The target is SecB, a protein-export chaperone from Dysosmobacter, and the sequence used may be just one domain of it. The site lies mostly on beta strands, where hydrophobic side chains mix with polar and charged ones. The binder is a nanobody.

Target sequence: MNMENNCILKLNHLLFDEITFNRVNFKSKNDLQVEFGFAFNKRENGEFVSSIRIIGTKKDEYNFVVRASGYFQISEAVEDSDILIQQNAIAIVFPYIRSQISLLTAQPEVDPVILPPMNIAQMVKESIENQHKTESSTTN

Starting nanobody: QVQLVESGGGLVRTGGSLRLSCAASGSDLSSSYWKWYRQAPGLQREWIATIWPNGYVNYASSVEGRFTGSRENEETVYLYLNNLEPEDTAVYYCEVIVVRTFEDYWGQGTQVTVSS

Structure prediction before any mutation:
Amino acid sequence: MNMENNCILKLNHLLFDEITFNRVNFKSKNDLQVEFGFAFNKRENGEFVSSIRIIGTKKDEYNFVVRASGYFQISEAVEDSDILIQQNAIAIVFPYIRSQISLLTAQPEVDPVILPPMNIAQMVKESIENQHKTESSTTN
Amino acid sequence: QVQLVESGGGLVRTGGSLRLSCAASGSDLSSSYWKWYRQAPGLQREWIATIWPNGYVNYASSVEGRFTGSRENEETVYLYLNNLEPEDTAVYYCEVIVVRTFEDYWGQGTQVTVSS
């Protein structure tokens, strides 16, 4: 096995772009609803930004938003498909999101939230496929 | 492709009221949340309110108790401006943040002018 292939993605920076938690009432029995969004923005010279945005809503109790961005460099020696690169980058950023949500909900009168293991590869794939929707301005 | 249209601005006397609206169409907006901002000439853009999917609204301290945000439906939000003062004169902007598609959209703004 070539150990040099383990460095296909280098994370240069990780930023939390937004961390917001708003308490609106006492503890409720409602379920927490969570929605994710993913973004991948290529830059020059093998650089790109991979981002996760999560909104959580517990009716009559609280809401939160967490947005994180990872700034990556790709090795020029490897030509992987865009989807595999996106899946790997999101998988690197996702644990930071999970940790931040645990911190946000580790407070009095809030049931702690620990996101379960998730199929990140499938979630990213579905996100990309939904972005494939027809755009009138691009189909001349 | 999402278009944002703000409306409802205008000229009003001190103590008056206005209703601003922001309407969007396009992408799935079910998981979106909205923000209102304003910008007076020569000043930094100021956050005013955030309208969450569950209908809850956070306000900046400068407008709390006078302004009320609400969500009409998945595509339209309002900002009710009450007890307006000359200091409220600004261009008011809305932003919609679409979580699922990771898209953020801004309107062109609507002018509010409060005269004494």

Residues are numbered sequentially along each chain, not by an antibody scheme. All structures and effects here come from comparing computer predictions, and none is measured. Swaps always refer to the binder.

What does Y33L + F102I do to the starting design? The binder's Tyr33 hydrogen-bonds to the target's Glu18 and touches Ile55 and Val65, while Phe102 covers a target patch made of Gly37 to Ala39, Ser51 to Arg53, and Arg67. The pair is expected to hurt badly. No reliable pose emerges, perhaps because the smaller aliphatic side chains cannot replace broad rings.

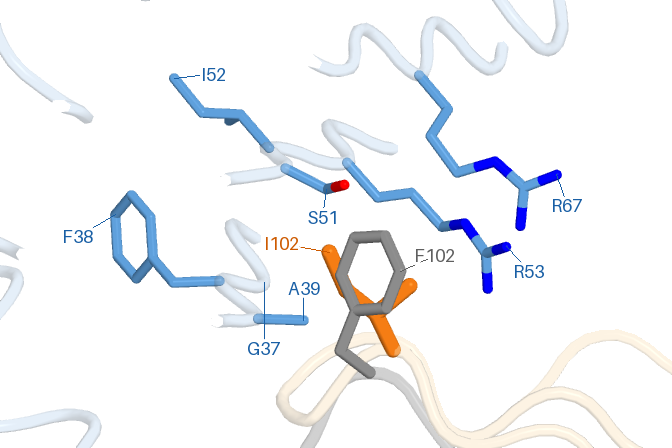
F102I near the target's Phe38, Arg53 and Arg67, with the old side chain gray, the new one orange and target residues blue. Throughout, dashed lines are the polar contacts of just the one model drawn; the discussion ignores those that don't recur across predictions.

How does I97Q + V99D fare? In CDR3, Ile97 rests against the target's Arg53, and Val99 against Phe36, Arg53 and Ile55. This variant is expected to hurt, and its placement is uncertain. Polar groups may be poor substitutes here, especially a carboxylate beside hydrophobic residues.

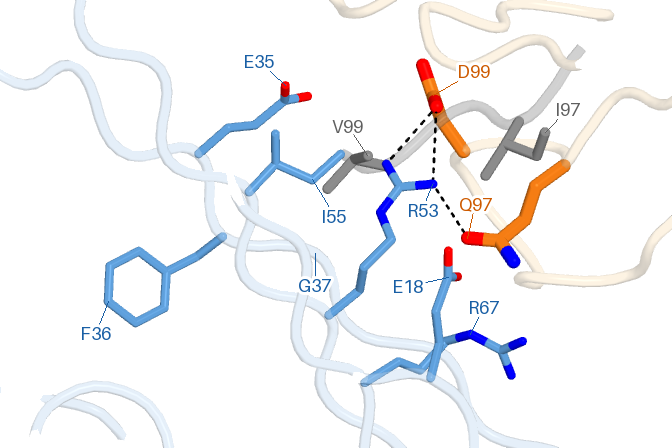
I97Q and V99D near the target's Phe36, Arg53 and Ile55.

What about N54D + R100K? Asn54 in CDR2 touches the target's Thr57, and Arg100 forms a salt bridge with Glu35. Modest as they look, the swaps are expected to hurt a great deal. With no dependable pose, the cause is unclear, though lysine keeps arginine's charge without its flat, hydrogen-bonding guanidinium group.

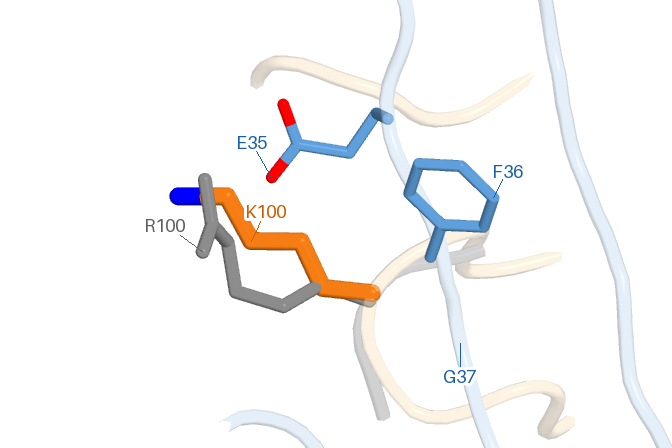
R100K laid onto the earlier pose, near the target's Glu35, Phe36 and Gly37.

What follows from S31L + F102Y? Ser31 in CDR1 meets the target's Glu35, and Phe102 covers the patch around Phe38 and Arg53. The variant is expected to help and becomes the best design so far. Leu31 extends to Gln33 and Val34, and Tyr102 keeps the whole patch. The binder's Val99 gains a backbone hydrogen bond with Gly37, and Asn54 one with Asn63, although Trp52 leaves Ile55. Wider coverage with the ring preserved may explain the gain, but neither swap is tested alone.

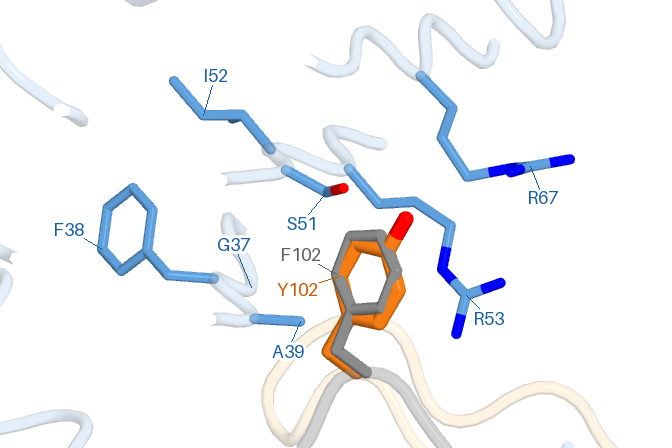
F102Y near the target's Phe38, Arg53 and Arg67.

With those swaps kept, what does I97W + R100K bring? Ile97 lies against the target's Arg53, and Arg100 pairs with Glu35. A large setback is expected. Trp97 adds contacts with Glu18 and Arg67, but Lys100 touches Glu35 without a salt bridge, and the binder's Leu31 loses Gln33. The missing bridge is a plausible cause, consistent with the earlier lysine variant, though the bulky tryptophan could contribute.

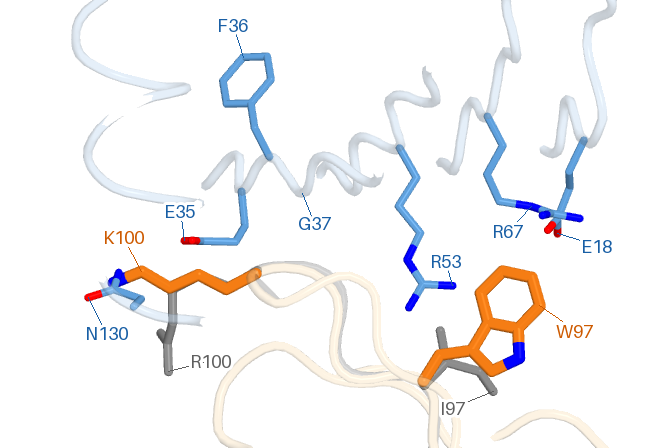
I97W and R100K near the target's Glu18, Glu35, Arg53 and Arg67.

Where does N58H + Y102N lead? Asn58 only grazes the target's Asn22, whereas Tyr102 spans its broad patch. The combination is expected to hurt severely, and the model cannot place it with confidence. Losing the ring seems the likelier cause, since Asn58 has little contact to lose.

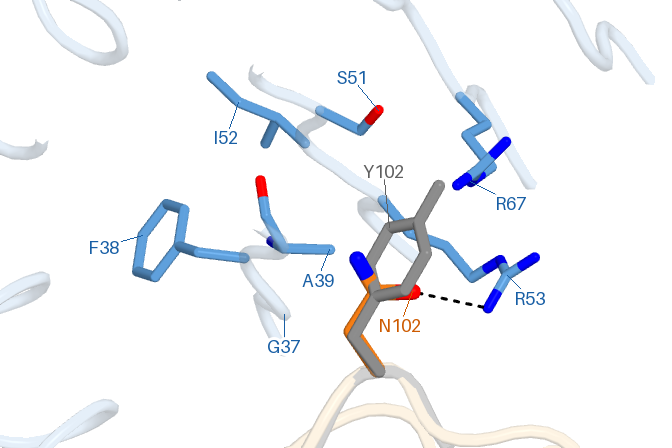
Y102N near the target's Phe38, Ser51 and Arg53.

How about P53I + N58V? Pro53 sits against the target's Ile55, and Asn58 brushes Asn22. These swaps are expected to do serious harm. No trustworthy pose is available to explain it, but proline restricts the backbone, so replacing it may unsettle CDR2.

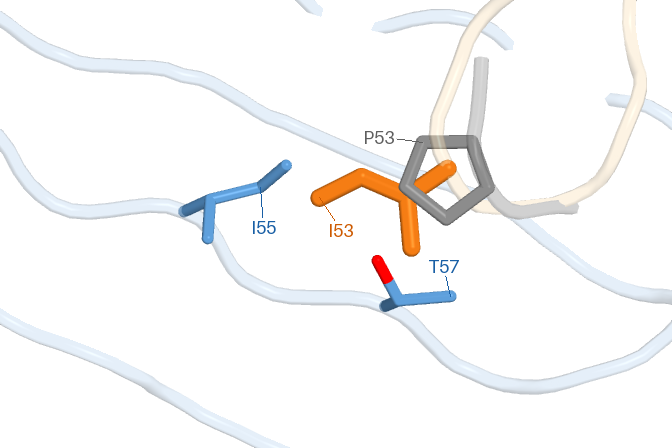
P53I laid onto the earlier pose, near the target's Ile55 and Thr57.

What is the effect of W52F + N54Y? Trp52 touches the target's Asn63 and Val65, while Asn54 touches Val24 and hydrogen-bonds to Asn63. Together they are expected to help, so both enter the best design so far. Phe52 meets Asn22 and Asn63, and Tyr54 reaches Thr57 and Lys59 and hydrogen-bonds to Gln33. Tyrosine's longer reach may account for the gain, although the two effects cannot be separated.

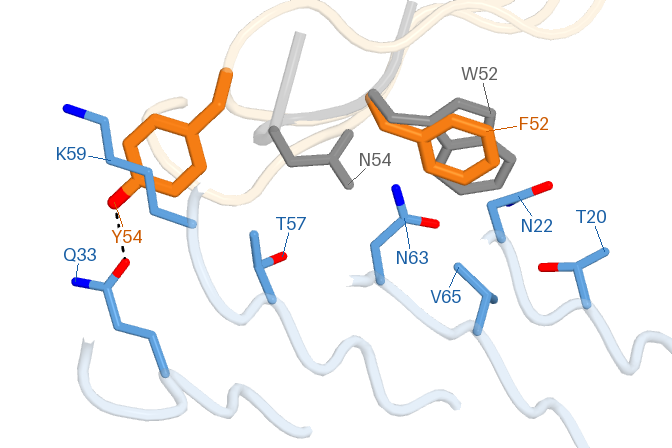
W52F and N54Y near the target's Asn22, Gln33, Thr57, Lys59 and Asn63.

What happens with P53V + Y102T? Pro53 still contacts the target's Ile55, and Tyr102 its usual patch. The variant is expected to hurt greatly, leaving no convincing pose. Both new side chains are short and branched, probably supplying neither proline's constraint nor tyrosine's surface.

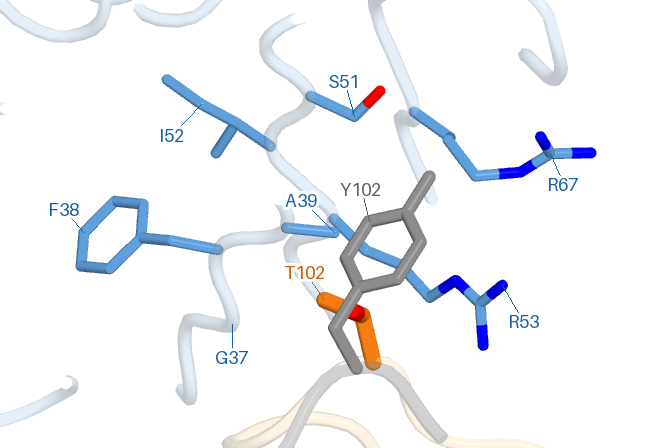
Y102T laid onto the earlier pose, near the target's Phe38, Arg53 and Arg67.

How does the interface respond to Y54P + Y102D? Tyr54 engages the target's Gln33, Thr57 and Lys59, and the patch under Tyr102 includes Arg53 and Arg67. This is expected to hurt heavily. Asp102 forms salt bridges with both arginines but abandons most of the patch, and Pro54 keeps only Thr57. The pose shifts, and the binder's Val99 loses its backbone bond with Gly37. Charge pairing apparently cannot repay these losses.

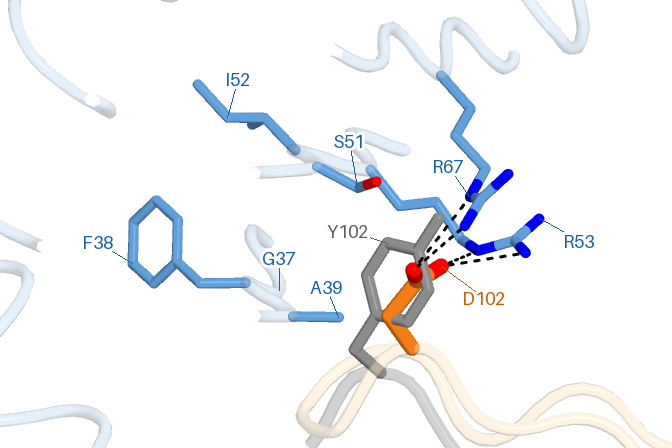
Y102D near the target's Ala39, Arg53 and Arg67.

What comes of Y33R + D104A? Tyr33 hydrogen-bonds to the target's Glu18 and touches Val65, and Asp104 makes a salt bridge with Arg53. The swaps are expected to hurt sharply, and the binding geometry is unresolved. Arginine could in principle pair with Glu18, but adding positive charge while removing the partner of Arg53 may be costly, as may losing the ring.

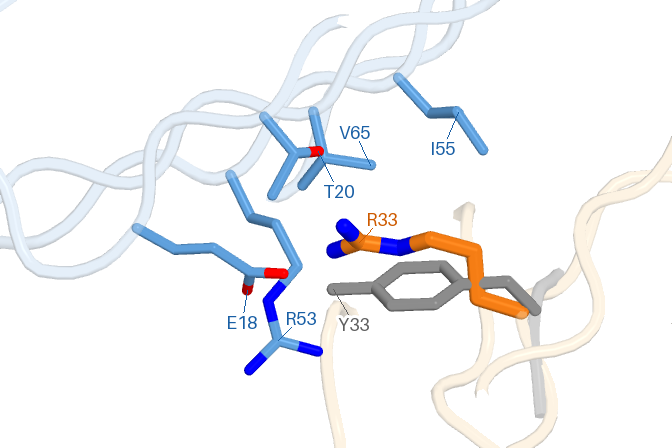
Y33R laid onto the earlier pose, near the target's Glu18, Arg53 and Val65.

What does P53L + Y102R do? Pro53 leans on the target's Ile55, and Tyr102 lies against Arg53, Arg67 and their neighbors. Here the expected harm is large, again without a credible pose. Arg102 would bring positive charge close to the target's arginines, and Leu53 may loosen its loop.

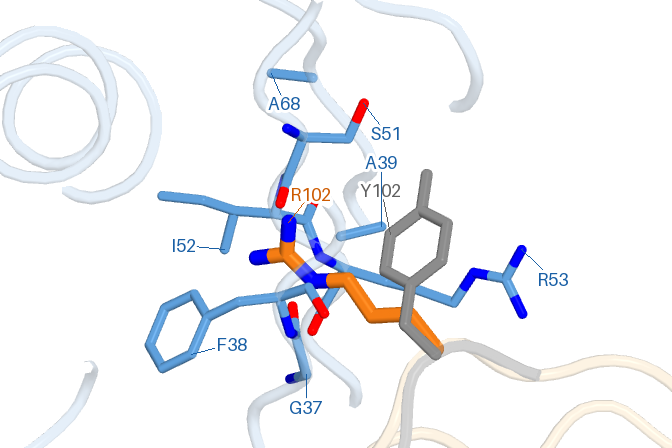
Y102R laid onto the earlier pose, near the target's Phe38, Ser51 and Arg53.

And F52W + T101L? Phe52 touches the target's Asn22 and Asn63, while Thr101 hardly reaches Phe38. This pair is expected to help and gives a new best design so far. The restored Trp52 adds Thr20, Ile55 and Val65, whereas Leu101 makes no lasting target contact. The binder's Tyr33 gains Ile55 and Pro53 gains Thr57, although the hydrogen bonds from Tyr33 to Glu18 and Tyr54 to Gln33 disappear. The larger ring may fit better in this setting, but an indirect effect of Leu101 remains possible.

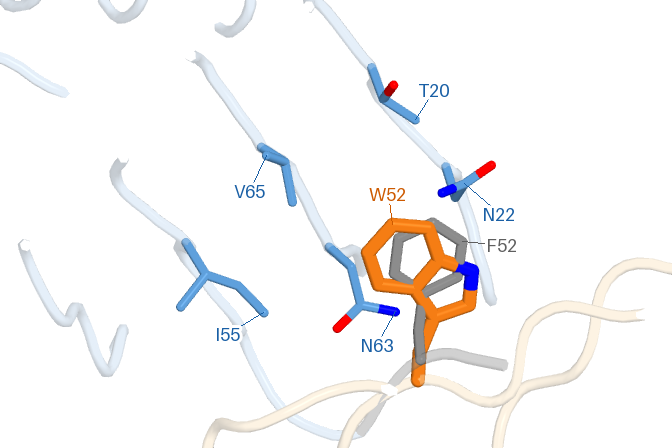
F52W near the target's Thr20, Asn22, Ile55, Asn63 and Val65.

How does L31H + Y54W compare? Leu31 runs along the target's Gln33, Val34 and Glu35, and Tyr54 meets Thr57 and Lys59. The variant is expected to hurt substantially. His31 retains only Glu35, and Trp54 trades Lys59 for Val24. The binder's Trp52 also loses Thr20, and Tyr56 loses Asn22, suggesting that the new rings disturb their neighbors' fit.

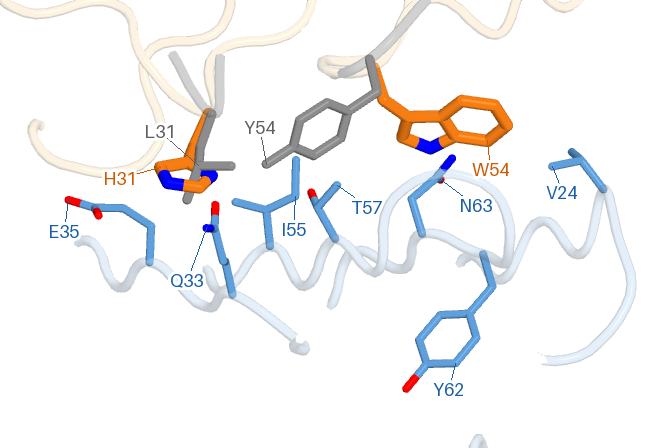
L31H and Y54W near the target's Val24, Gln33, Glu35 and Thr57.

What about L31F + Y56I? Leu31 covers the target's Gln33 to Glu35, and Tyr56 touches Asn22 and Val24. These swaps are expected to hurt. Phe31 reaches Thr57 but gives up Val34 and Glu35, and Ile56 keeps only Val24. The binder's Tyr33 regains its bond to Glu18, yet both it and Trp52 lose Ile55, so poorer packing is a likely explanation.

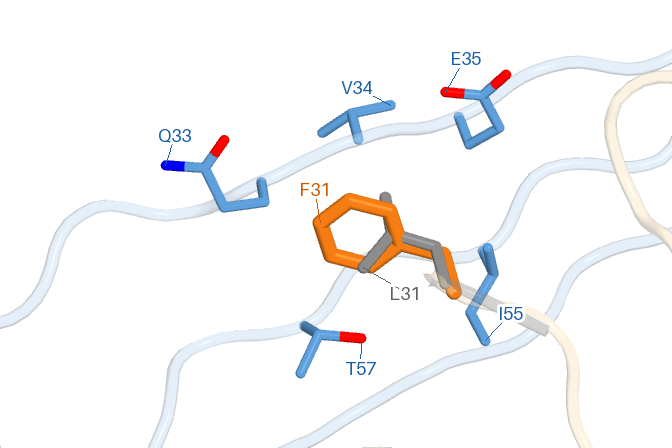
L31F near the target's Gln33, Val34, Glu35 and Thr57.

The best design overall carries S31L + N54Y + T101L + F102Y, with tryptophan back at position 52. It is predicted to be far better than the start, with a confidently modelled interface.

Final nanobody: QVQLVESGGGLVRTGGSLRLSCAASGSDLSLSYWKWYRQAPGLQREWIATIWPYGYVNYASSVEGRFTGSRENEETVYLYLNNLEPEDTAVYYCEVIVVRLYEDYWGQGTQVTVSS

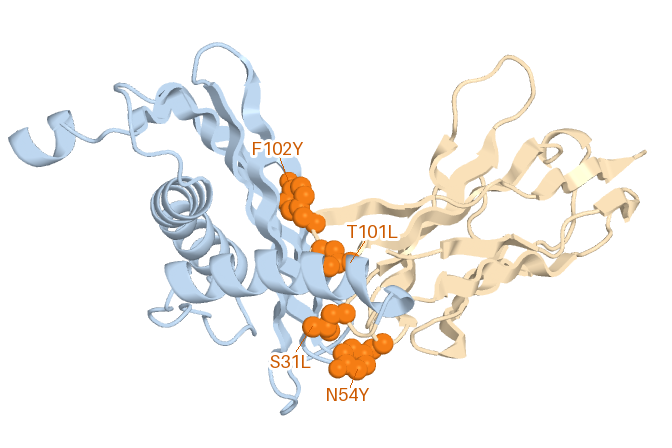
The whole final complex, with the target pale blue, the binder pale orange and side chains that differ from the start as orange spheres.

The predictions favor broad packing across the target's strands, supported by specific polar contacts, though paired swaps leave individual contributions uncertain. In CDR3, they favor an aromatic ring at binder position 102 over the patch around Phe38 and Arg53, and hydrophobic Val99 with its backbone bonded to the target's Gly37. The binder's Arg100 and Asp104 supply salt bridges to Glu35 and Arg53.

In CDR1 and CDR2, the favored arrangement puts Leu31 along the target's Gln33 to Glu35, and Tyr33, Trp52 and Pro53 around its Ile55. Tyr54 reaches Thr57 and Lys59, and Tyr56 covers Asn22 and Val24. The modelled results argue against non-aromatic residues at binder positions 33 and 102, lysine at 100, replacing Pro53, rings at 31 and polar residues at 97 and 99. They also warn against giving up broad packing to gain a salt bridge or hydrogen bond.